# Nanobody interface design against E. coli YbeU

Target, the uncharacterized Escherichia coli protein YbeU: MNKEEQYLLFALSAPMEILNQGCKPAHDSPKMYTGIKEFELSSSWGINNRDDLIQTIYQMTDDGHANDLAGLYLTWHRSSPEEWKALIAGGSERGLIYTQFVAQTAMCCGEGGIKAWDYVRMGFLSRVGVLNKWLTEEESLWLQSRVYVRAHHYYHSWMHYFSAYSLGRLYWQSSQCEDNTSLREALTLYKYDSAGSRMFEELAAGSDRFYATLPWQPLTVQSECPVTLKDVSDL

Starting nanobody (VHH): QLQLVESGGGLVQAGGSMRLSCAASGSFFSMNMGWHRQAPGKQRELVAAITILGERYDDSVKGRFTISRDNTKNTVYLQMNSLKVEDTAVYYCARVDVLSLEAKYWGQGTQVTVSS

Structure prediction before any mutation:
Amino acid sequence: MNKEEQYLLFALSAPMEILNQGCKPAHDSPKMYTGIKEFELSSSWGINNRDDLIQTIYQMTDDGHANDLAGLYLTWHRSSPEEWKALIAGGSERGLIYTQFVAQTAMCCGEGGIKAWDYVRMGFLSRVGVLNKWLTEEESLWLQSRVYVRAHHYYHSWMHYFSAYSLGRLYWQSSQCEDNTSLREALTLYKYDSAGSRMFEELAAGSDRFYATLPWQPLTVQSECPVTLKDVSDL
Amino acid sequence: QLQLVESGGGLVQAGGSMRLSCAASGSFFSMNMGWHRQAPGKQRELVAAITILGERYDDSVKGRFTISRDNTKNTVYLQMNSLKVEDTAVYYCARVDVLSLEAKYWGQGTQVTVSS
């Protein structure tokens, strides 16, 4: 795989690379960061070794956080306005906040919904897996190519993909809200989001326009599934 | 490891109470979780679910069982009150679809035995 195509794969994790503080980003590196020997994954992710990492990446393919909303996005796209209204009728206040979020974002996300939230995180794990010496570069590029093909299926531009990530980030943050007032505020689309603004500024203009120059295009050559990953290649 | 681990089962007298817990690994946590049970000689059946849309209960447990979750601990609970002999089963935690409540990714189960 040539360097230009590797940069397309690395861009899948760009939102996390930009937003994680305390790390030295390496936008053109398979390891994602410099100046550290290991990225700690046990406390937040429950990942302690190579097998945990690979299992997590594969489970996130269809069963990550985006799966929580997938049934609602699918239903919104398949329903008349009256059918959607009937579905959410009589729902709890908390349920209505979530269904309103889905309805307000369904046009923006398209058929992929917030899958980009999981895809960015899978790209992150694939790159820090190299940093931690749990994955070879070849294994990491192949895992990222699996994500890239899926992202290209659901999203039509880098901006579409990154916007869906941003909406997924709001959803994920909302899981920490215990009361309906906090939940409603967490899922409010019109509020200022300084982290999101910083992310989009960096994607548009940062790093000497590194991300802004990347095309949204299919890979010309799919990398071969490494022998060490063959038992999971059907995923 | 991607696991759902049930705990809190055991022996209890009819009319008693018991609380089941289901811990998920951080990456495996879902907002849409459910409890199922399988009594001897019967098929596994949904008992309760907690989704982003709210809580759902089988009619046989409504008013007696309460499902809840603690998202900071990635844990789902089933509080079982006014237990009956008919509640005797292996209880399984699972991830469920937000709308259909179809289950995926089962735990190993925990035995609940209600004696008369």

The site on YbeU was mostly helical. It included a polar stretch with Q59, D63 and D68, a nonpolar patch around L69, G71, L72 and L87, the tyrosines Y98 and Y171, and a loop at G90 to S92. Every structure and binding effect described here was computed, not measured.

Numbering is sequential along each chain and follows no antibody scheme. Each variant was made from, and compared with, the current lead, meaning the best design up to that point.

## The tyrosines and the nonpolar patch

M31Y, in CDR1, reduced predicted binding. M31 had rested against target D68 and hydrogen-bonded to it through its backbone. The tyrosine reached target Y171 and S175 instead, which suggests that the large ring could fit only by pulling the loop off D68.

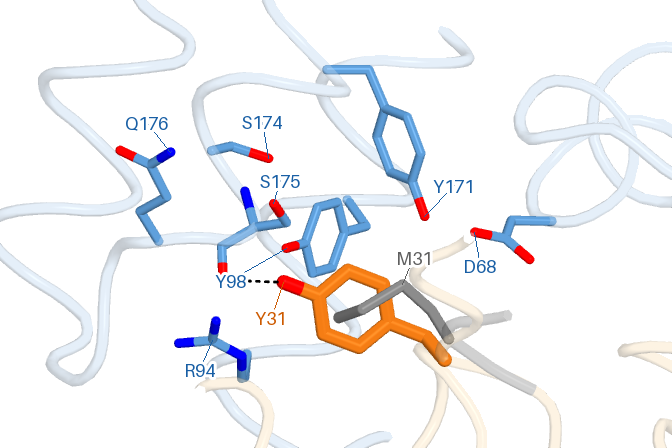
M31Y, with the old side chain in gray, the new one in orange, and target residues including D68, Y98, Y171 and S175 in blue. In every panel, a dashed line is a polar contact in that particular model; the text goes by what most predictions agree on, which may be fewer bonds.

I52V in CDR2 and K104S in CDR3 slightly improved predicted binding, and this variant became the current lead. The smaller valine kept target Y98 and exchanged L72 for L69 and Y171, while the serine gave up the lysine's salt bridge to target D63. A better nonpolar fit may have outweighed that loss, but neither mutation was tested alone.

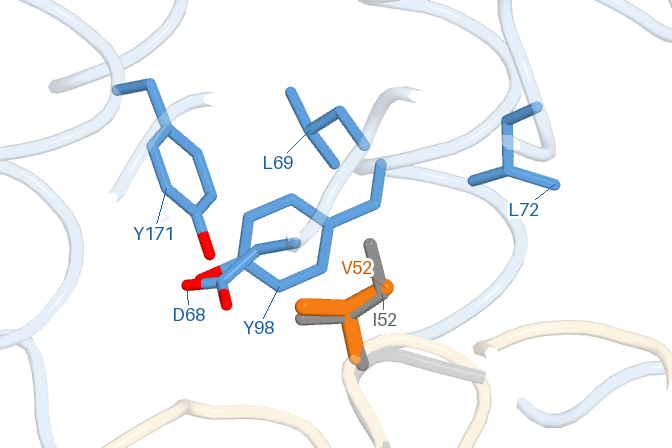
I52V among target L69, L72, Y98 and Y171.

Predicted binding was reduced by M31Q together with L53I in CDR2 and V98D in CDR3. Q31 kept the backbone bond to target D68 and added hydrogen bonds to Y98 and Y171, while I53 stayed against target L72. D98 bonded to the backbone of target G71 and L72, where valine had made nonpolar contact. Stripping water from the new polar groups may have cost more than their bonds returned.

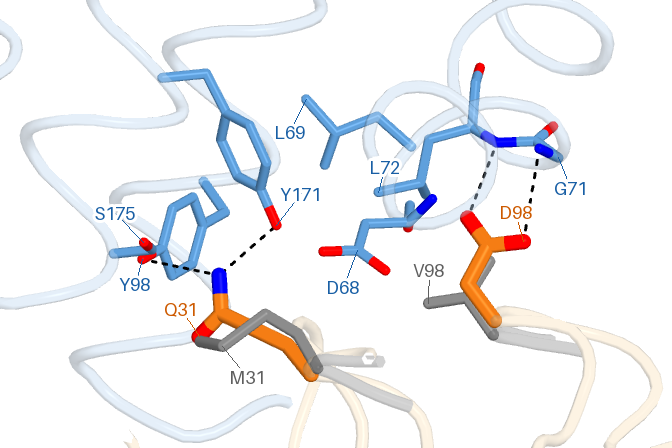
M31Q and V98D with target D68, G71, L72, Y98 and Y171.

Combining F28Y in CDR1 with L53Y and V98D left predicted binding about unchanged. Residue 28 moved from target Q59 to G64, H65 and D68, and residue 53 from target L72 to L87, G90 and G91. D98 again bonded to the target backbone. The added hydrogen bonds brought no net benefit, and none of these mutations was kept.

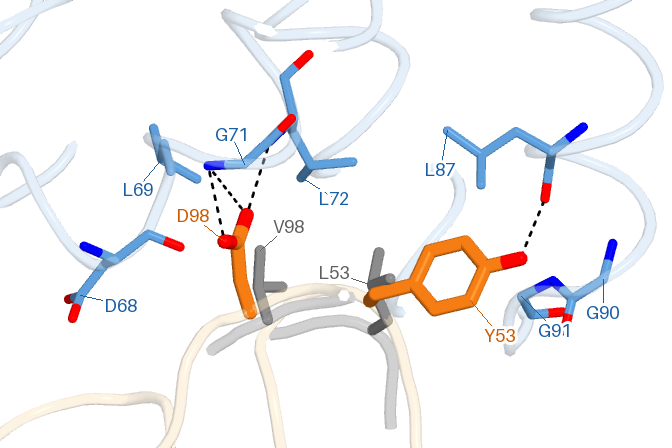
L53Y and V98D near target G71, L72, L87, G90 and G91.

F28L and M31L, with D97E in CDR3, improved predicted binding, and all three entered the current lead. L28 still lay against target Q59, and E97 only grazed target G71. L31 preserved the backbone bond to target D68 while its side chain settled against Y98 and Y171. Binder R95 also gained a salt bridge to target D63. Leucine plausibly suited the aromatic surface, although its share of the gain was not isolated.

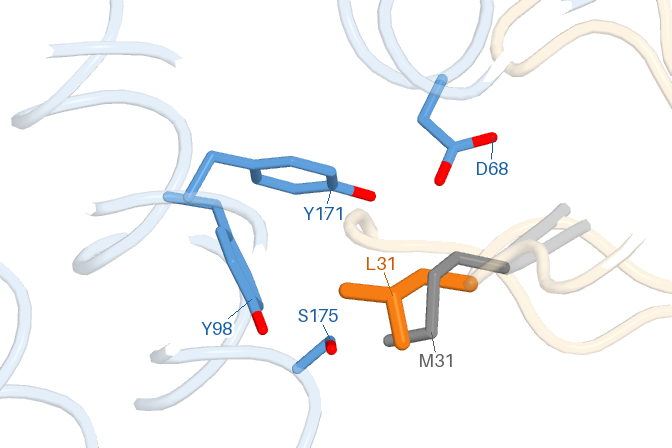
M31L beside target D68, Y98, Y171 and S175.

## CDR3, CDR1 and the surface around D63

L53F, V98T and L99M greatly reduced predicted binding. F53 added contact with target L87, T98 traded target G71 for a bond to the D68 backbone, and M99, in CDR3, lost target L72. Binder L31 also lost its backbone bond to D68, so the combination may have disturbed the seating of CDR1.

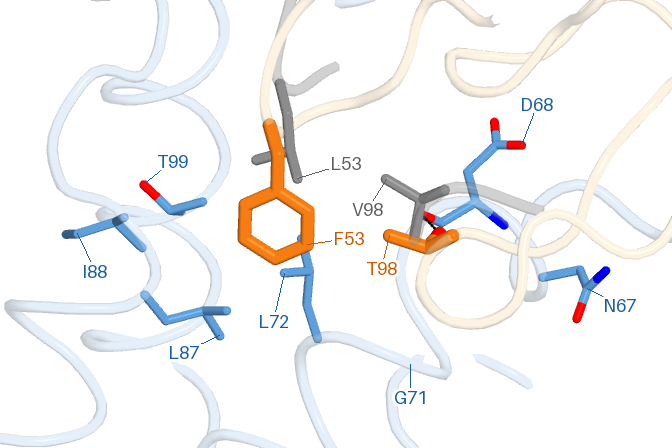
L53F and V98T with target D68, G71, L72 and L87.

With G26N in CDR1 and R95Y in CDR3, predicted binding was sharply reduced. N26 made a backbone hydrogen bond to target H65. Y95 still touched target D63, but lacked the arginine's salt bridge and its bonds to the backbone of D63 and G64. A rigid ring may have fitted this polar spot poorly, though the pair did not separate the two effects.

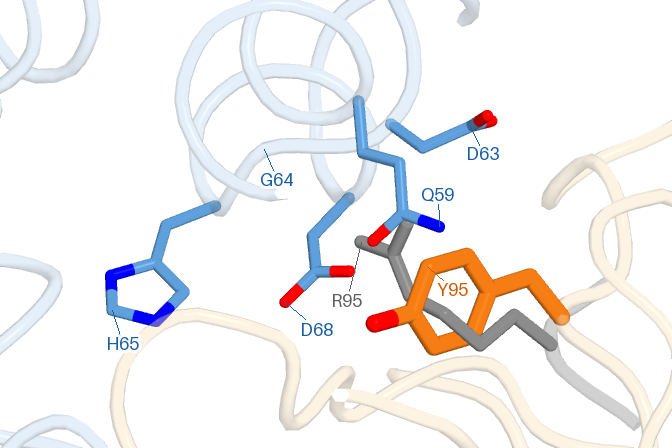
R95Y near target Q59, D63, G64, H65 and D68.

R95N alone left predicted binding essentially unchanged and was not adopted. The asparagine made no lasting contact with YbeU, so the arginine's bonds to target D63 and G64 appeared dispensable. New backbone bonds from binder Q1 and L2 to target T56 and Q59 may have compensated.

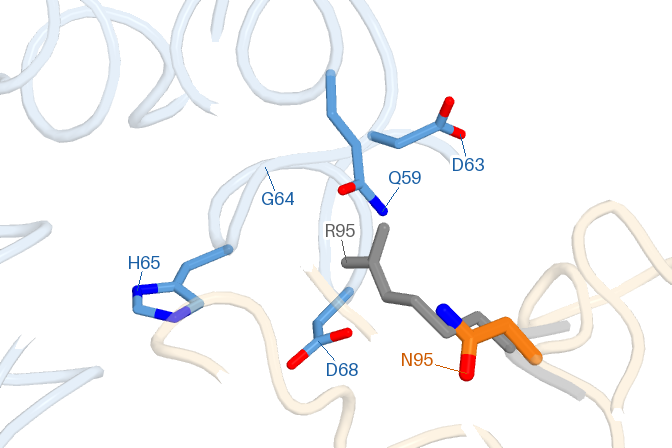
R95N with target Q59, D63, G64, H65 and D68.

Predicted binding was also about the same with L99M, so leucine stayed. Methionine held on to target G71 and L72 while losing L87, suggesting that another nonpolar chain could serve here. This pointed to L53F, V98T or the combination as the source of that earlier variant's large drop.

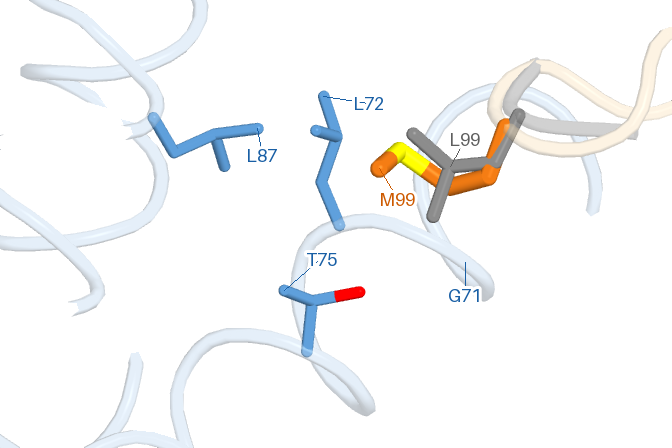
L99M beside target G71, L72, T75 and L87.

G26Y and R95Q, with Y105H in CDR3, reduced predicted binding. Y26 lay against target W45, H65 and W172, and H105 hydrogen-bonded to target D63. Q95 kept a bond to the D63 backbone but had no salt bridge. Binder S27 and L28 both lost target Q59, so the new contacts may have come at the expense of the existing CDR1 fit.

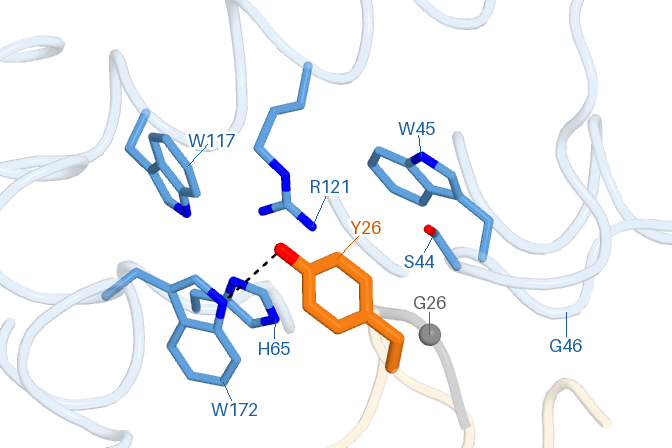
G26Y with target residues including W45, H65 and W172.

Pairing G26N with S104N made no clear difference to predicted binding, and neither was retained. N26 bonded to the backbone of target S44 and leaned on W45, both of which glycine had only brushed. N104 lost the hydrogen bond to target D63 that serine made in the current lead. Tolerance of G26N here made R95Y the likelier cause of the drop when those two were paired.

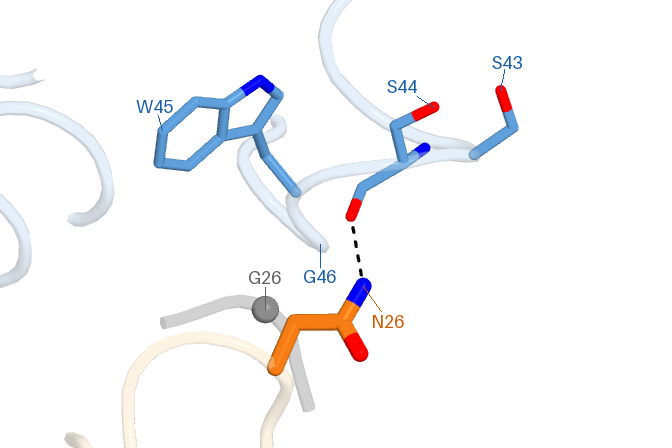
G26N next to target S43, S44, W45 and G46.

L31M with R95A greatly reduced predicted binding. The nanobody could not be placed reliably on YbeU, so there were no trustworthy contacts to explain the result. The pair removed both the leucine against the target's tyrosines and the arginine at target D63, and neither could be blamed alone.

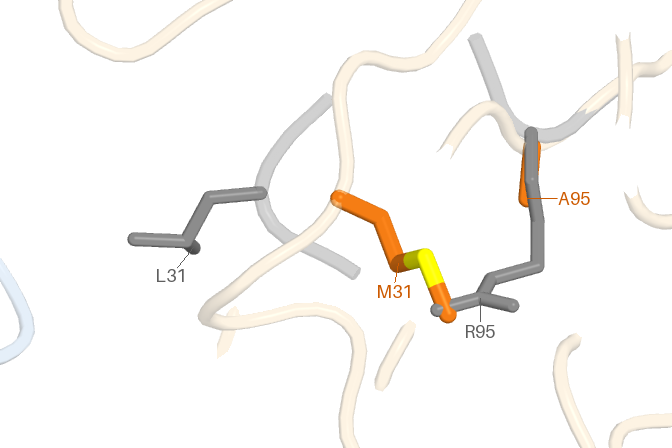
R95A and L31M, with the previous binder superimposed on the new pose.

## CDR2 and the surface around L87

G26H, with I50Y in CDR2, left predicted binding roughly unchanged, and the current lead stood. H26 engaged target S44, W45 and H65. Y50 reached target R94 and hydrogen-bonded to it, whereas isoleucine had no stable partner. Binder R95 lost its salt bridge to target D63 and binder V52 lost target L69, which may have offset the gains.

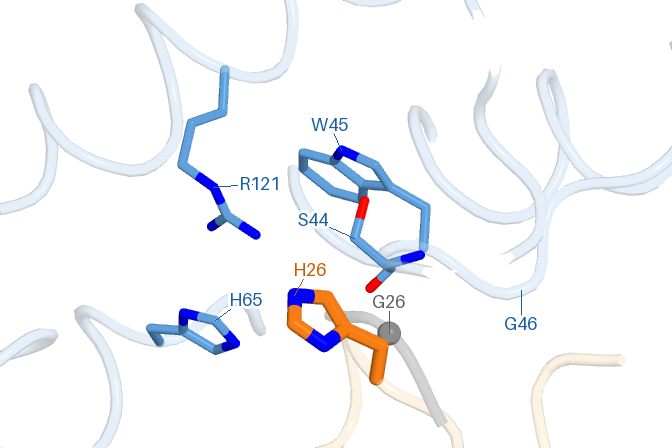
G26H near target S44, W45, G46, H65 and R121.

G54N, in CDR2, slightly improved predicted binding and was carried into the current lead. Glycine had made no persistent contact, while asparagine hydrogen-bonded to the backbone of target G90. Neighbouring binder L53 shifted from target L72 to G91 and formed backbone bonds with S92. The small gain probably came from fastening CDR2 to this loop.

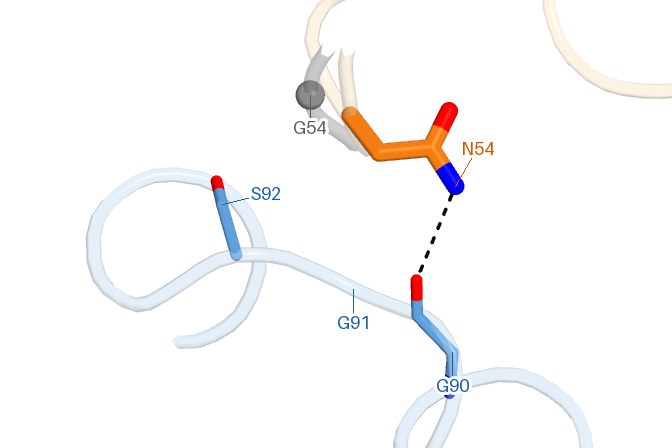
G54N beside target G90, G91 and S92.

Predicted binding was reduced by L31P with L53I. P31 touched target D68 but lost the backbone bond to it, consistent with proline having no amide hydrogen to donate, and it no longer reached Y98 or Y171. I53 moved from target L87 and G91 to L72, and binder N54 lost its bond to target G90. Either mutation could have contributed.

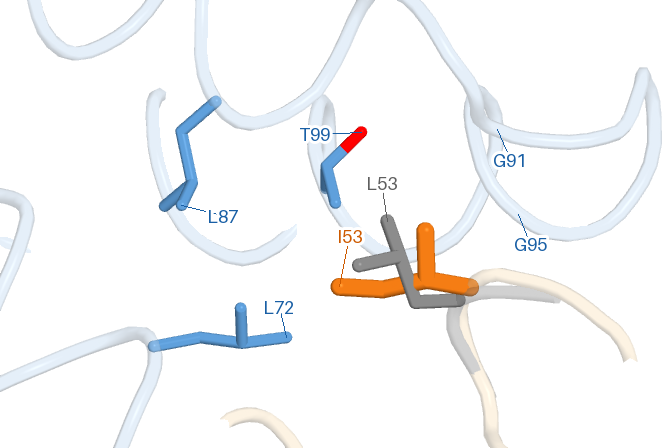
L53I among target L72, L87, G91, G95 and T99.

L99N slightly reduced predicted binding. Leucine had covered target G71 and L87, whereas asparagine hydrogen-bonded to target T75 and the G71 backbone. Since methionine had been tolerated, this position seemed to prefer a nonpolar side chain, if only mildly.

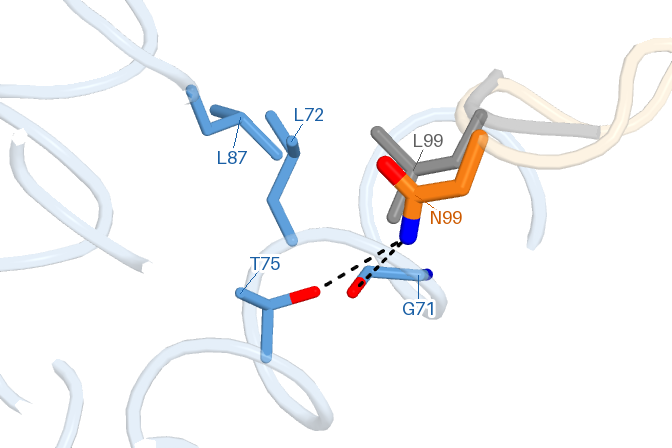
L99N with target G71, L72, T75 and L87.

## The whole interface

The best design carried F28L, M31L, I52V, G54N, D97E and K104S. Its predicted binding was greatly improved over the start, and its interface was modelled with confidence.

Final nanobody: QLQLVESGGGLVQAGGSMRLSCAASGSLFSLNMGWHRQAPGKQRELVAAITVLNERYDDSVKGRFTISRDNTKNTVYLQMNSLKVEDTAVYYCARVEVLSLEASYWGQGTQVTVSS

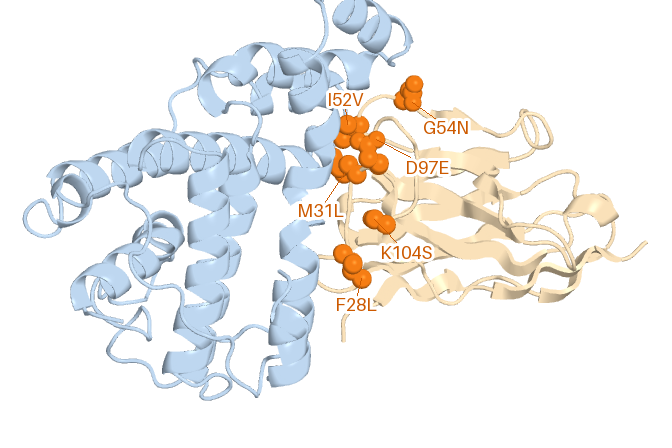
The final complex, with the target in pale blue, the binder in pale orange and the side chains that differ from the start as orange spheres.

The predictions favored a CDR1 anchored on target D68 by hydrogen bonds from binder S30, N32 and the backbone of residue 31. Every variant seen to lose that backbone bond fared worse, although keeping it was no guarantee. The favored design had medium-sized aliphatic side chains around this anchor: L28 against target Q59, L31 against Y98 and Y171, V52 against L69 and Y98, and L53, V98 and L99 over the patch formed by G71, L72 and L87. Several of these were only ever changed in combination.

Polar side chains suited the flanks, with binder N54 at target G90, and R95 and S104 at target D63. Position 95 also accepted asparagine, while extra contacts from positions 26 and 50 brought no net gain in the combinations tried. The predictions argued against tyrosine at 31 and, mildly, asparagine at 99. With less certainty, they disfavored proline or glutamine at 31, isoleucine or phenylalanine at 53, polar residues at 98, and tyrosine, glutamine or alanine at 95. Trading nonpolar side chains on the central patch for hydrogen-bonding ones never improved predicted binding.